Designing a minibinder against GDP-mannose pyrophosphatase

The target is GDP-mannose pyrophosphatase from an unclassified Candidatus Omnitrophota bacterium.

Target sequence: MNHPKGKKKTLGEGKYKRLVAINDWEFMERVKNTDVVAVLAVNDEGKLLLVEQYRVPVEKNVIELPAGLANDLEAHPDESLENAARRELLEETGYEAGTMKPILRGPLSAASVSEMMTLFRAGTVRQVGPGGGDHTESITVHEVPVDAVYAWLRQKEAEGLLVDPKVYGALYLLAKC

Starting binder sequence: EELRRLTQAEREEGREPFQEYLREIARRRGRASAGDKPYRYFSVDELAAHMREFTEAIDRGESPQEFLERILRQ

Co-folded model of the target and the binder:
């Protein structure tokens, strides 16, 4: 099987993302080189930390893992992926993690975007602040008992919310641990 | 000693005052305008320390707005 080889062409560019093609295979990439991190965290009451926010591309509220872009700091531009994961958890949920271990890396949507994600498992976590993201975000934090979370997610979908499929994958990973 | 857990209402009440607190700290340190994204001016360890200070004040009985006003007066 031959792989397509060719020069990348930019078909369009916005402030944050560009549409590119290699041998007519179209995909989105970020204008800045950026890693994505996501966090699997269970608090001391056995509750999984999830977030909910309105997502413009799908025009609905979506239940997701705490997640964000690495290397988005102005004061500390060389922050490690581990510290980026700690930061996203802290900013979005108000929880500080004692440890943060990478447990997998994979594409977000390999047919359509070049973005990769690293999923971290948080060790002991403790709430130290309100969370909810910065003032441009409106993030609701959900603390959901692990033994009830699957049914809870199905109920949220029945109510009209969307659930990021990676949440269900994370449940499998949590059960194996 | 562990901090008390915040209720959902306390999270919502605290969000904007905490953001403004961070903007003020960044401003006092001579950073650029703390504008839209104050989290970007702090390391994760600095941010956690500020969150702990804020939450400790709430645990002692200050409202988020009272905490902010106290900081602004300093």
């Amino acid at each position: 099987m031959n792989h397509p080889k060719g020069k990348k062409k930019t078909l369009g560019e916005g402030k944050y993302k560009r549409l590119v093609a290699i041998n007519d295979w179209e995909f989105m990439e970020r204008v800045k080189n950026t890693d994505v991190v996501a966090v699997l965290a269970v608090n001391d009451e056995g509750k999984l930390l999830l977030v909910e926010q309105y997502r413009v591309p799908v025009e609905k509220n979506v239940i997701e893992l705490p997640a964000g872009l690495a290397n988005d700091l102005e004061a500390h531009p060389d922050e490690s992926l581990e510290n980026a994961a700690r930061r996203e958890l802290l900013e979005e949920t108000g929880y500080e993690a004692g440890t943060m271990k990478p447990i997998l890396r994979g594409p977000l949507s390999a047919a359509s975007v070049s973005e990769m994600m690293t999923l971290f498992r948080a060790g002991t976590v403790r709430q130290v602040g309100p969370g909810g993201g910065d003032h441009t975000e409106s993030i609701t934090v959900h603390e959901v008992p692990v033994d009830a979370v699957y049914a809870w997610l199905r109920q949220k979908e029945a109510e009209g919310l969307l659930v990021d499929p990676k949440v269900y994958g994370a449940l499998y990973l949590l059960a194996k641990c | 000693e562990e901090l008390r857990r915040l209720t959902q209402a306390e999270r919502e009440e605290g969000r904007e005052p905490f953001q403004e607190y961070l903007r003020e700290i960044a401003r006092r340190r001579g950073r650029a305008s703390a504008g839209d994204k104050p989290y970007r001016y702090f390391s994760v360890d600095e941010l956690a320390a500020h969150m702990r200070e804020f939450t400790e004040a709430i645990d002692r009985g200050e409202s988020p707005q009272e905490f902010l006003e106290r900081i602004l007066r300093q």

All structures and binding effects described here are computed, not measured.

Step 1. R5->P leaves predicted binding about the same. The binder's loop arginine forms salt bridges with target D44, E45 and E143 and a hydrogen bond to Y95, whereas proline only grazes target Q127. Those charge pairs look valuable but seem dispensable here, perhaps because water competes for them. The starting design remains the running best.

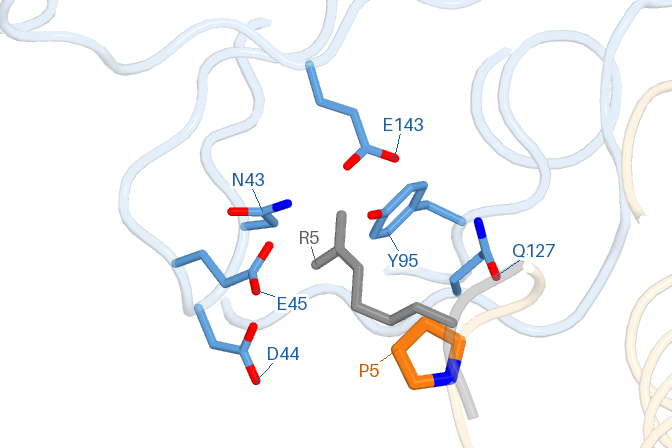
R5->P beside target D44, E45, Y95, Q127 and E143, with the old side chain gray, the new one orange and target residues blue. These views use one predicted model apiece and draw its polar contacts as dashes; some don't hold up in repeat predictions, and the text doesn't count them.

Step 2. With R31->G + E46->S, the predicted effect is neutral. Binder R31, in a loop, and E46, in helix 2, only brush target A75 and H76 respectively, and neither replacement makes a lasting contact. Such peripheral side chains probably contribute little. Neither mutation is kept.

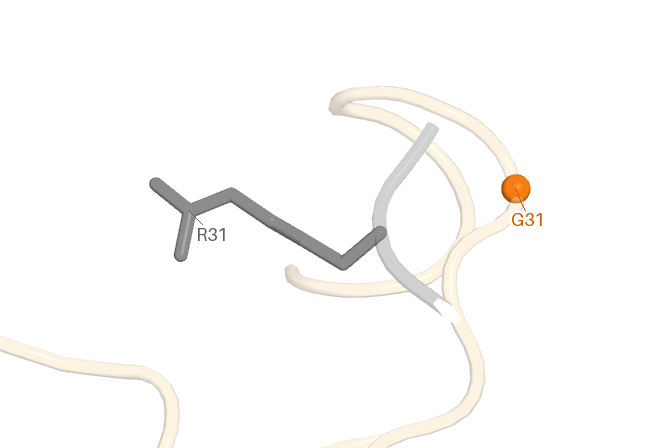
R31->G, with the old binder laid onto the new pose and no target residue near enough to draw.

Step 3. R40->D makes no appreciable difference to the modelled interface. This binder loop position gives up its salt bridge with target E74 and its backbone hydrogen bonds to E74 and A75. Aspartate instead rests against target L73 and bonds through its backbone to H76, though it lies near the like-charged E91. The new contacts may offset the lost ones, and the running best stands.

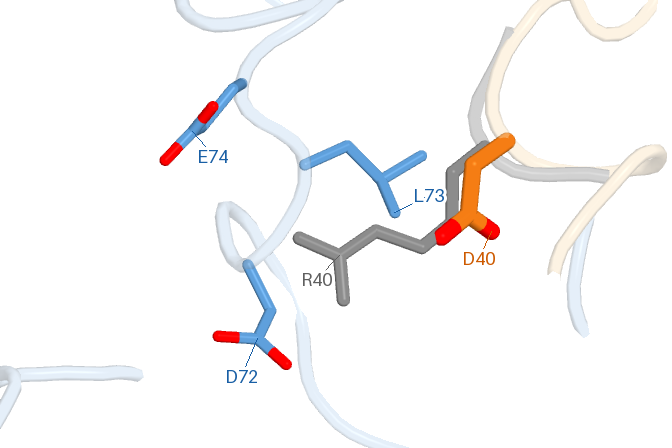
R40->D near target D72, L73 and E74.

Step 4. D36->H is predicted to bind about as tightly as the running best. The binder's loop aspartate lies against target H135 and makes a backbone hydrogen bond to it, while histidine only skims target D134, H135 and T136. That contact appears expendable, and the mutation is set aside.

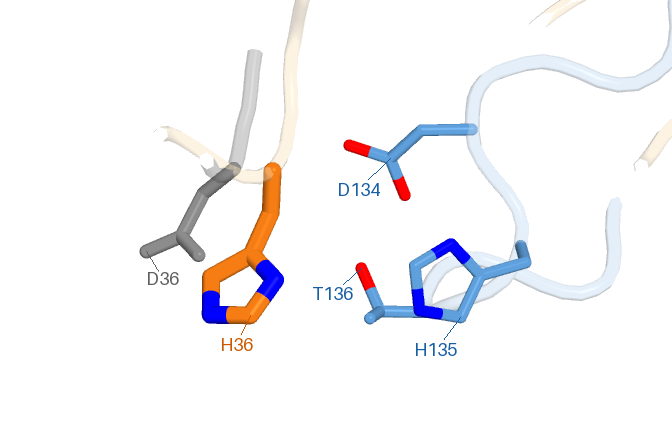
D36->H alongside target D134, H135 and T136.

Step 5. E2->R + V44->A + M51->F is predicted to diminish binding. Binder R2 gains a salt bridge with target D44. In helix 2, the smaller A44 loses touch with target N83, while F51 keeps methionine's contacts with target L90, V128 and G129 and adds P130. Binder Y39 and F42 also lose their backbone hydrogen bonds to target R87. Altered helix packing may disturb the neighboring loop, but no single mutation can be blamed, and all are discarded.

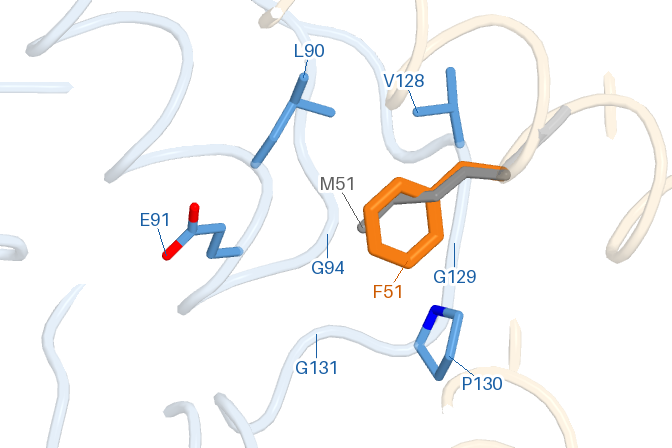
M51->F among target L90, V128, G129 and P130.

Step 6. After K37->T, predicted binding is essentially unchanged. Threonine preserves this binder loop position's contact with target D134 and adds a hydrogen bond to it, but binder R40 loses its backbone bonds to target E74 and A75. The trade seems even, and K37 stays.

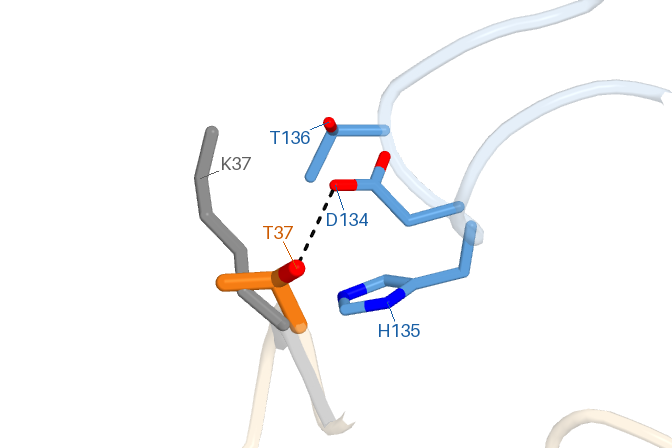
K37->T next to target D134, H135 and T136.

Step 7. Y39->F + R40->F + F54->I is predicted to destabilize the complex severely. The variant has no reliable placement, so only the old contacts offer clues. Binder Y39 lies against target E91, G133 and D134, a polar setting suited to its hydroxyl, and F54 in helix 2 covers target P130. Step 3 shows that R40 is replaceable, though not necessarily by a hydrophobic ring. The cause is unresolved, and nothing is kept.

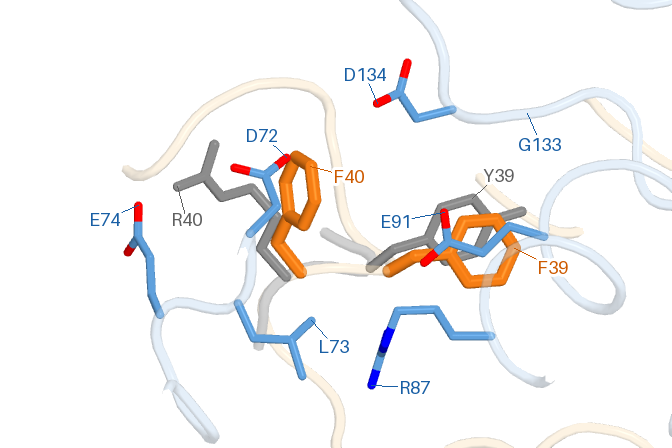
Y39->F + R40->F laid onto the earlier design's pose, near target E74, R87, E91 and D134.

Step 8. With M51->K, the modelled interface deteriorates sharply, and the binder cannot be positioned with confidence. Methionine in helix 2 sits against target L90, V128 and G129, a largely nonpolar patch. Lysine is similarly long and flexible, so the likely problem is burying its charge. This lone mutation marks binder position 51 as sensitive, and methionine stays.

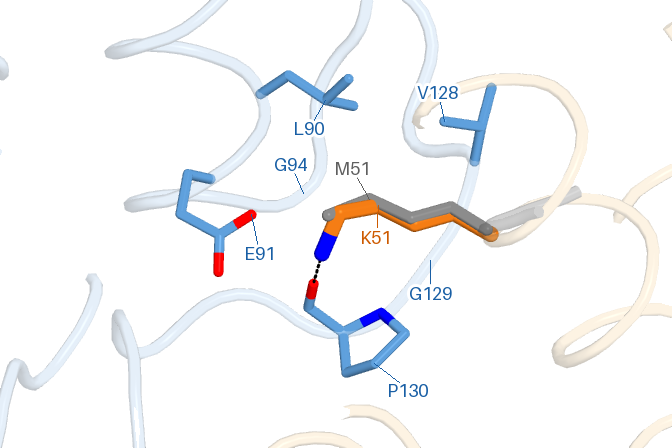
M51->K facing target L90, V128, G129 and P130.

Step 9. Q19->E + R40->D is predicted to boost binding. In binder helix 1, Q19 bonds to the backbone of target G133; E19 instead bonds to both the backbone and side chain of target H135, despite the nearby negative D134. Binder D40 again trades target E74 for L73, and the backbones of binder Y41 and F42 bond to target H76. Since R40->D alone is neutral, the gain probably comes from E19 or from the combination. Both mutations enter the running best.

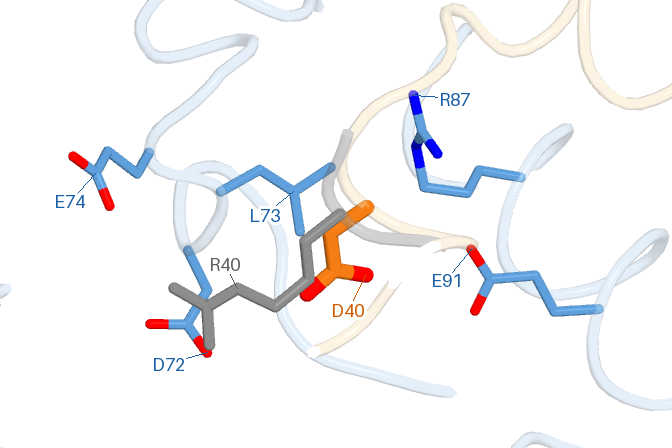
R40->D with target L73, E74, R87 and E91.

Step 10. The predicted effect of R15->Y + D36->H is negative. Binder R15, in helix 1, donates a hydrogen bond to the backbone of target G132; tyrosine lies along target P130, G131 and G132 without that bond. Binder position 36 has only a faint contact with target H135 either way. D36->H is neutral in step 4, which makes R15->Y the likelier cause, although the background differs. Both are dropped.

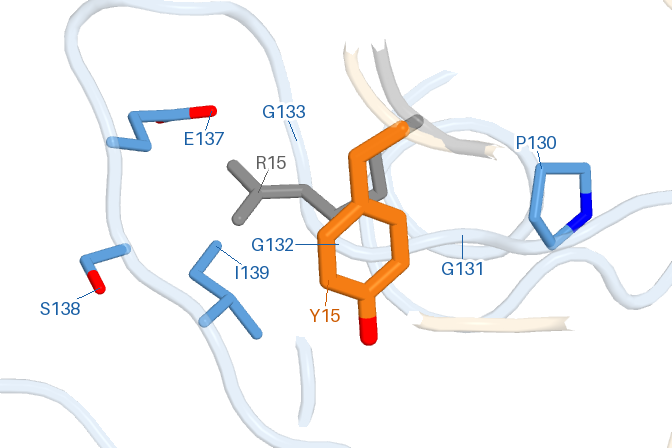
R15->Y along target P130, G131 and G132.

Step 11. R5->M + F18->E is predicted to bind far more weakly, and no dependable binding arrangement emerges. Methionine cannot reproduce binder R5's salt bridges with target D44 and E45, but step 1 tolerates their loss. Suspicion therefore falls on helix 1, where glutamate replaces a ring that lightly touches the nonpolar target P130. So faint a contact does not fully explain the result, and the binder's own fold may suffer. The running best is unchanged.

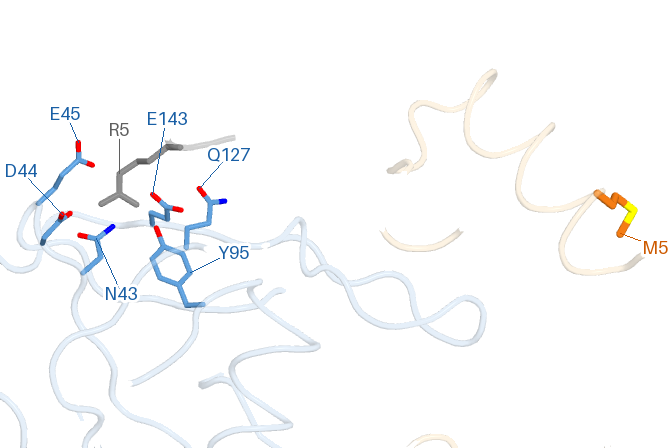
R5->M laid onto the earlier design's pose, near target D44, E45 and Y95.

Step 12. With E19->R + Y21->A + D59->N, the modelled interface improves. Binder R19 removes the like-charge pairing with target D134 and hydrogen-bonds to the backbones of target G132, G133 and D134. Arginine's reach and multiple donors suit a glycine-rich loop with accessible carbonyls. Binder positions 21 and 59 make no lasting target contact before or after, so R19 is the plausible contributor, though it is not tested alone. All three are carried forward.

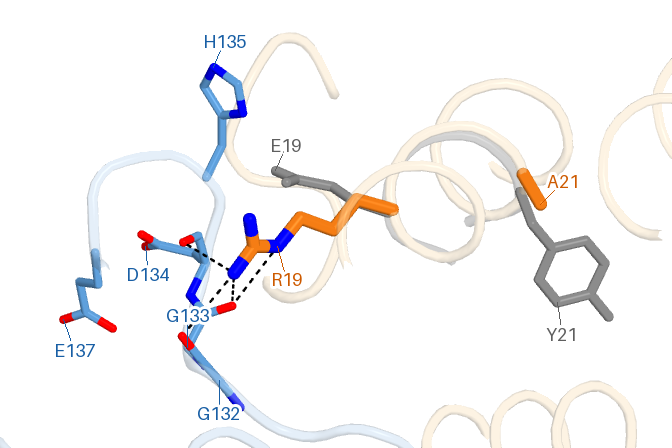
E19->R + Y21->A, with target G132, G133, D134 and H135.

Step 13. L3->N + R11->Y + R31->K is predicted to diminish binding greatly. Binder N3 loses leucine's contact with target V128, while position 31 stays clear of the target. In helix 1, Y11 still lies against target P130 and V141 and finds new backbone hydrogen bonds, but forfeits arginine's salt bridge with target E143 and its bond to the T93 backbone. Losing R11 may matter most, though the mutations are not separated. None is retained.

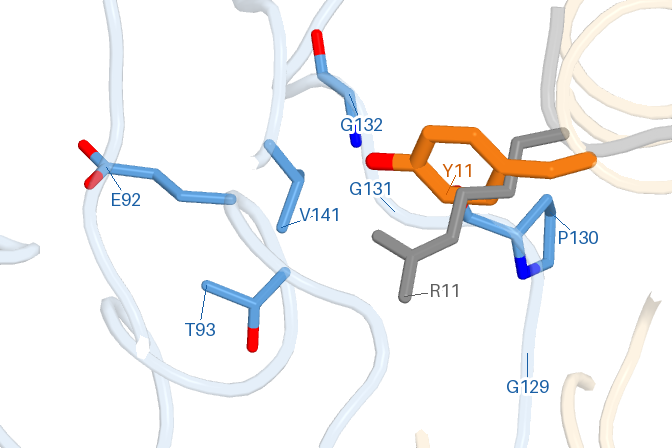
R11->Y near target T93, P130, G132 and V141.

Step 14. A48->K + M51->I has a strongly negative predicted effect. In binder helix 2, A48 touches target L90; lysine instead forms a salt bridge with target E96 but approaches the positive R86. Binder I51 keeps target L90, V128 and G129 while losing P130. Charge repulsion or the poorer fit of a branched side chain could be responsible. The pair is discarded.

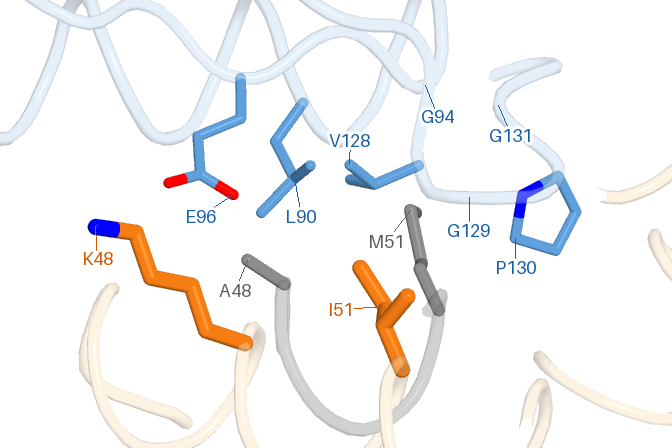
A48->K + M51->I beside target L90, E96, V128 and P130.

Step 15. V44->Y is predicted to stabilize the complex. Valine in binder helix 2 contacts target R86 and R87, and tyrosine extends that contact to L90. A broad ring can cover both the arginine side chains and the leucine, which plausibly explains the gain. Farther away, binder R19 adds hydrogen bonds to target S138 and the H135 backbone. Y44 joins the running best.

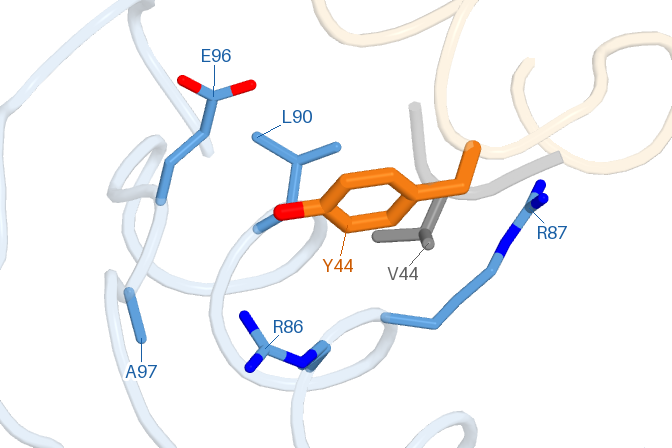
V44->Y against target R86, R87 and L90.

Step 16. T7->S + Y44->V is predicted to bind more weakly. Binder loop position 7 has no lasting target contact with either side chain. Returning to V44 gives up target L90, and binder R19 loses its bond to the target H135 backbone. This mirrors step 15 and supports the value of tyrosine, so neither mutation is kept.

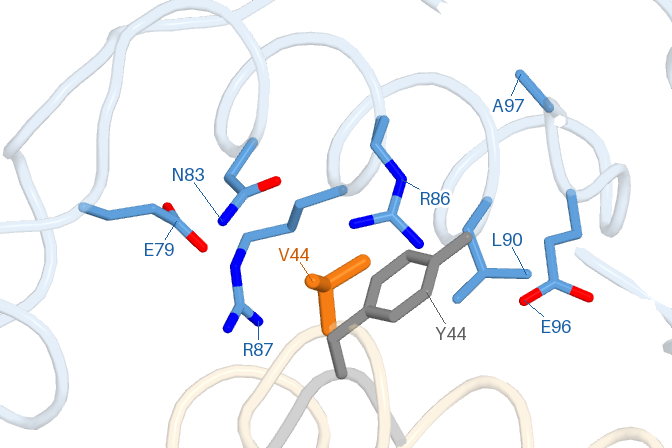
Y44->V by target R86, R87 and L90.

The overall best is the design from step 15. It differs from the start by Q19->R + Y21->A + R40->D + V44->Y + D59->N and is predicted to bind much more tightly, with a confidently modelled interface.

Final binder sequence: EELRRLTQAEREEGREPFREALREIARRRGRASAGDKPYDYFSYDELAAHMREFTEAINRGESPQEFLERILRQ

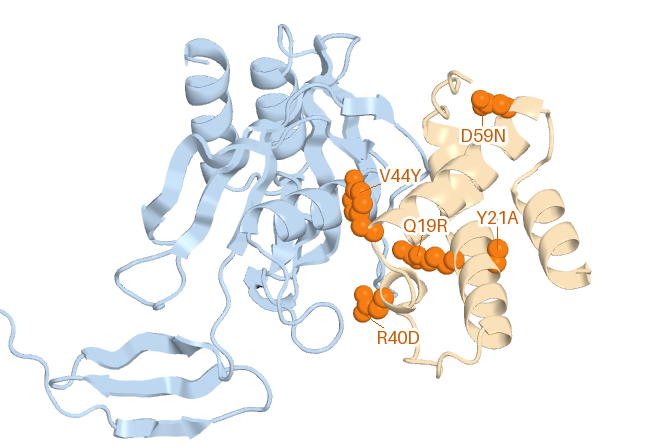
The final complex, with the target pale blue, the binder pale orange and side chains that differ from the start as orange spheres.

The predictions favor a binder that covers the target's nonpolar L90, V128 and P130 with helix 2. The clearest preferences are methionine rather than lysine at binder position 51, and tyrosine rather than valine at 44, against target R86, R87 and L90. With less certainty, they favor keeping a small A48, the rings of F18 and F54 on target P130, and Y39 beside target E91 and D134.

From helix 1, the predictions favor long hydrogen-bond donors: binder R19 at the target's G132 to H135 loop, R15 near S138 and I139, and R11 paired with E143. This evidence comes from combined mutations. Binder positions 5, 31, 36, 37, 40 and 46 each tolerate at least one substitution. The changes to avoid are charge on the nonpolar patch, tyrosine in place of R11 or R15, and gaining a salt bridge at the expense of close packing.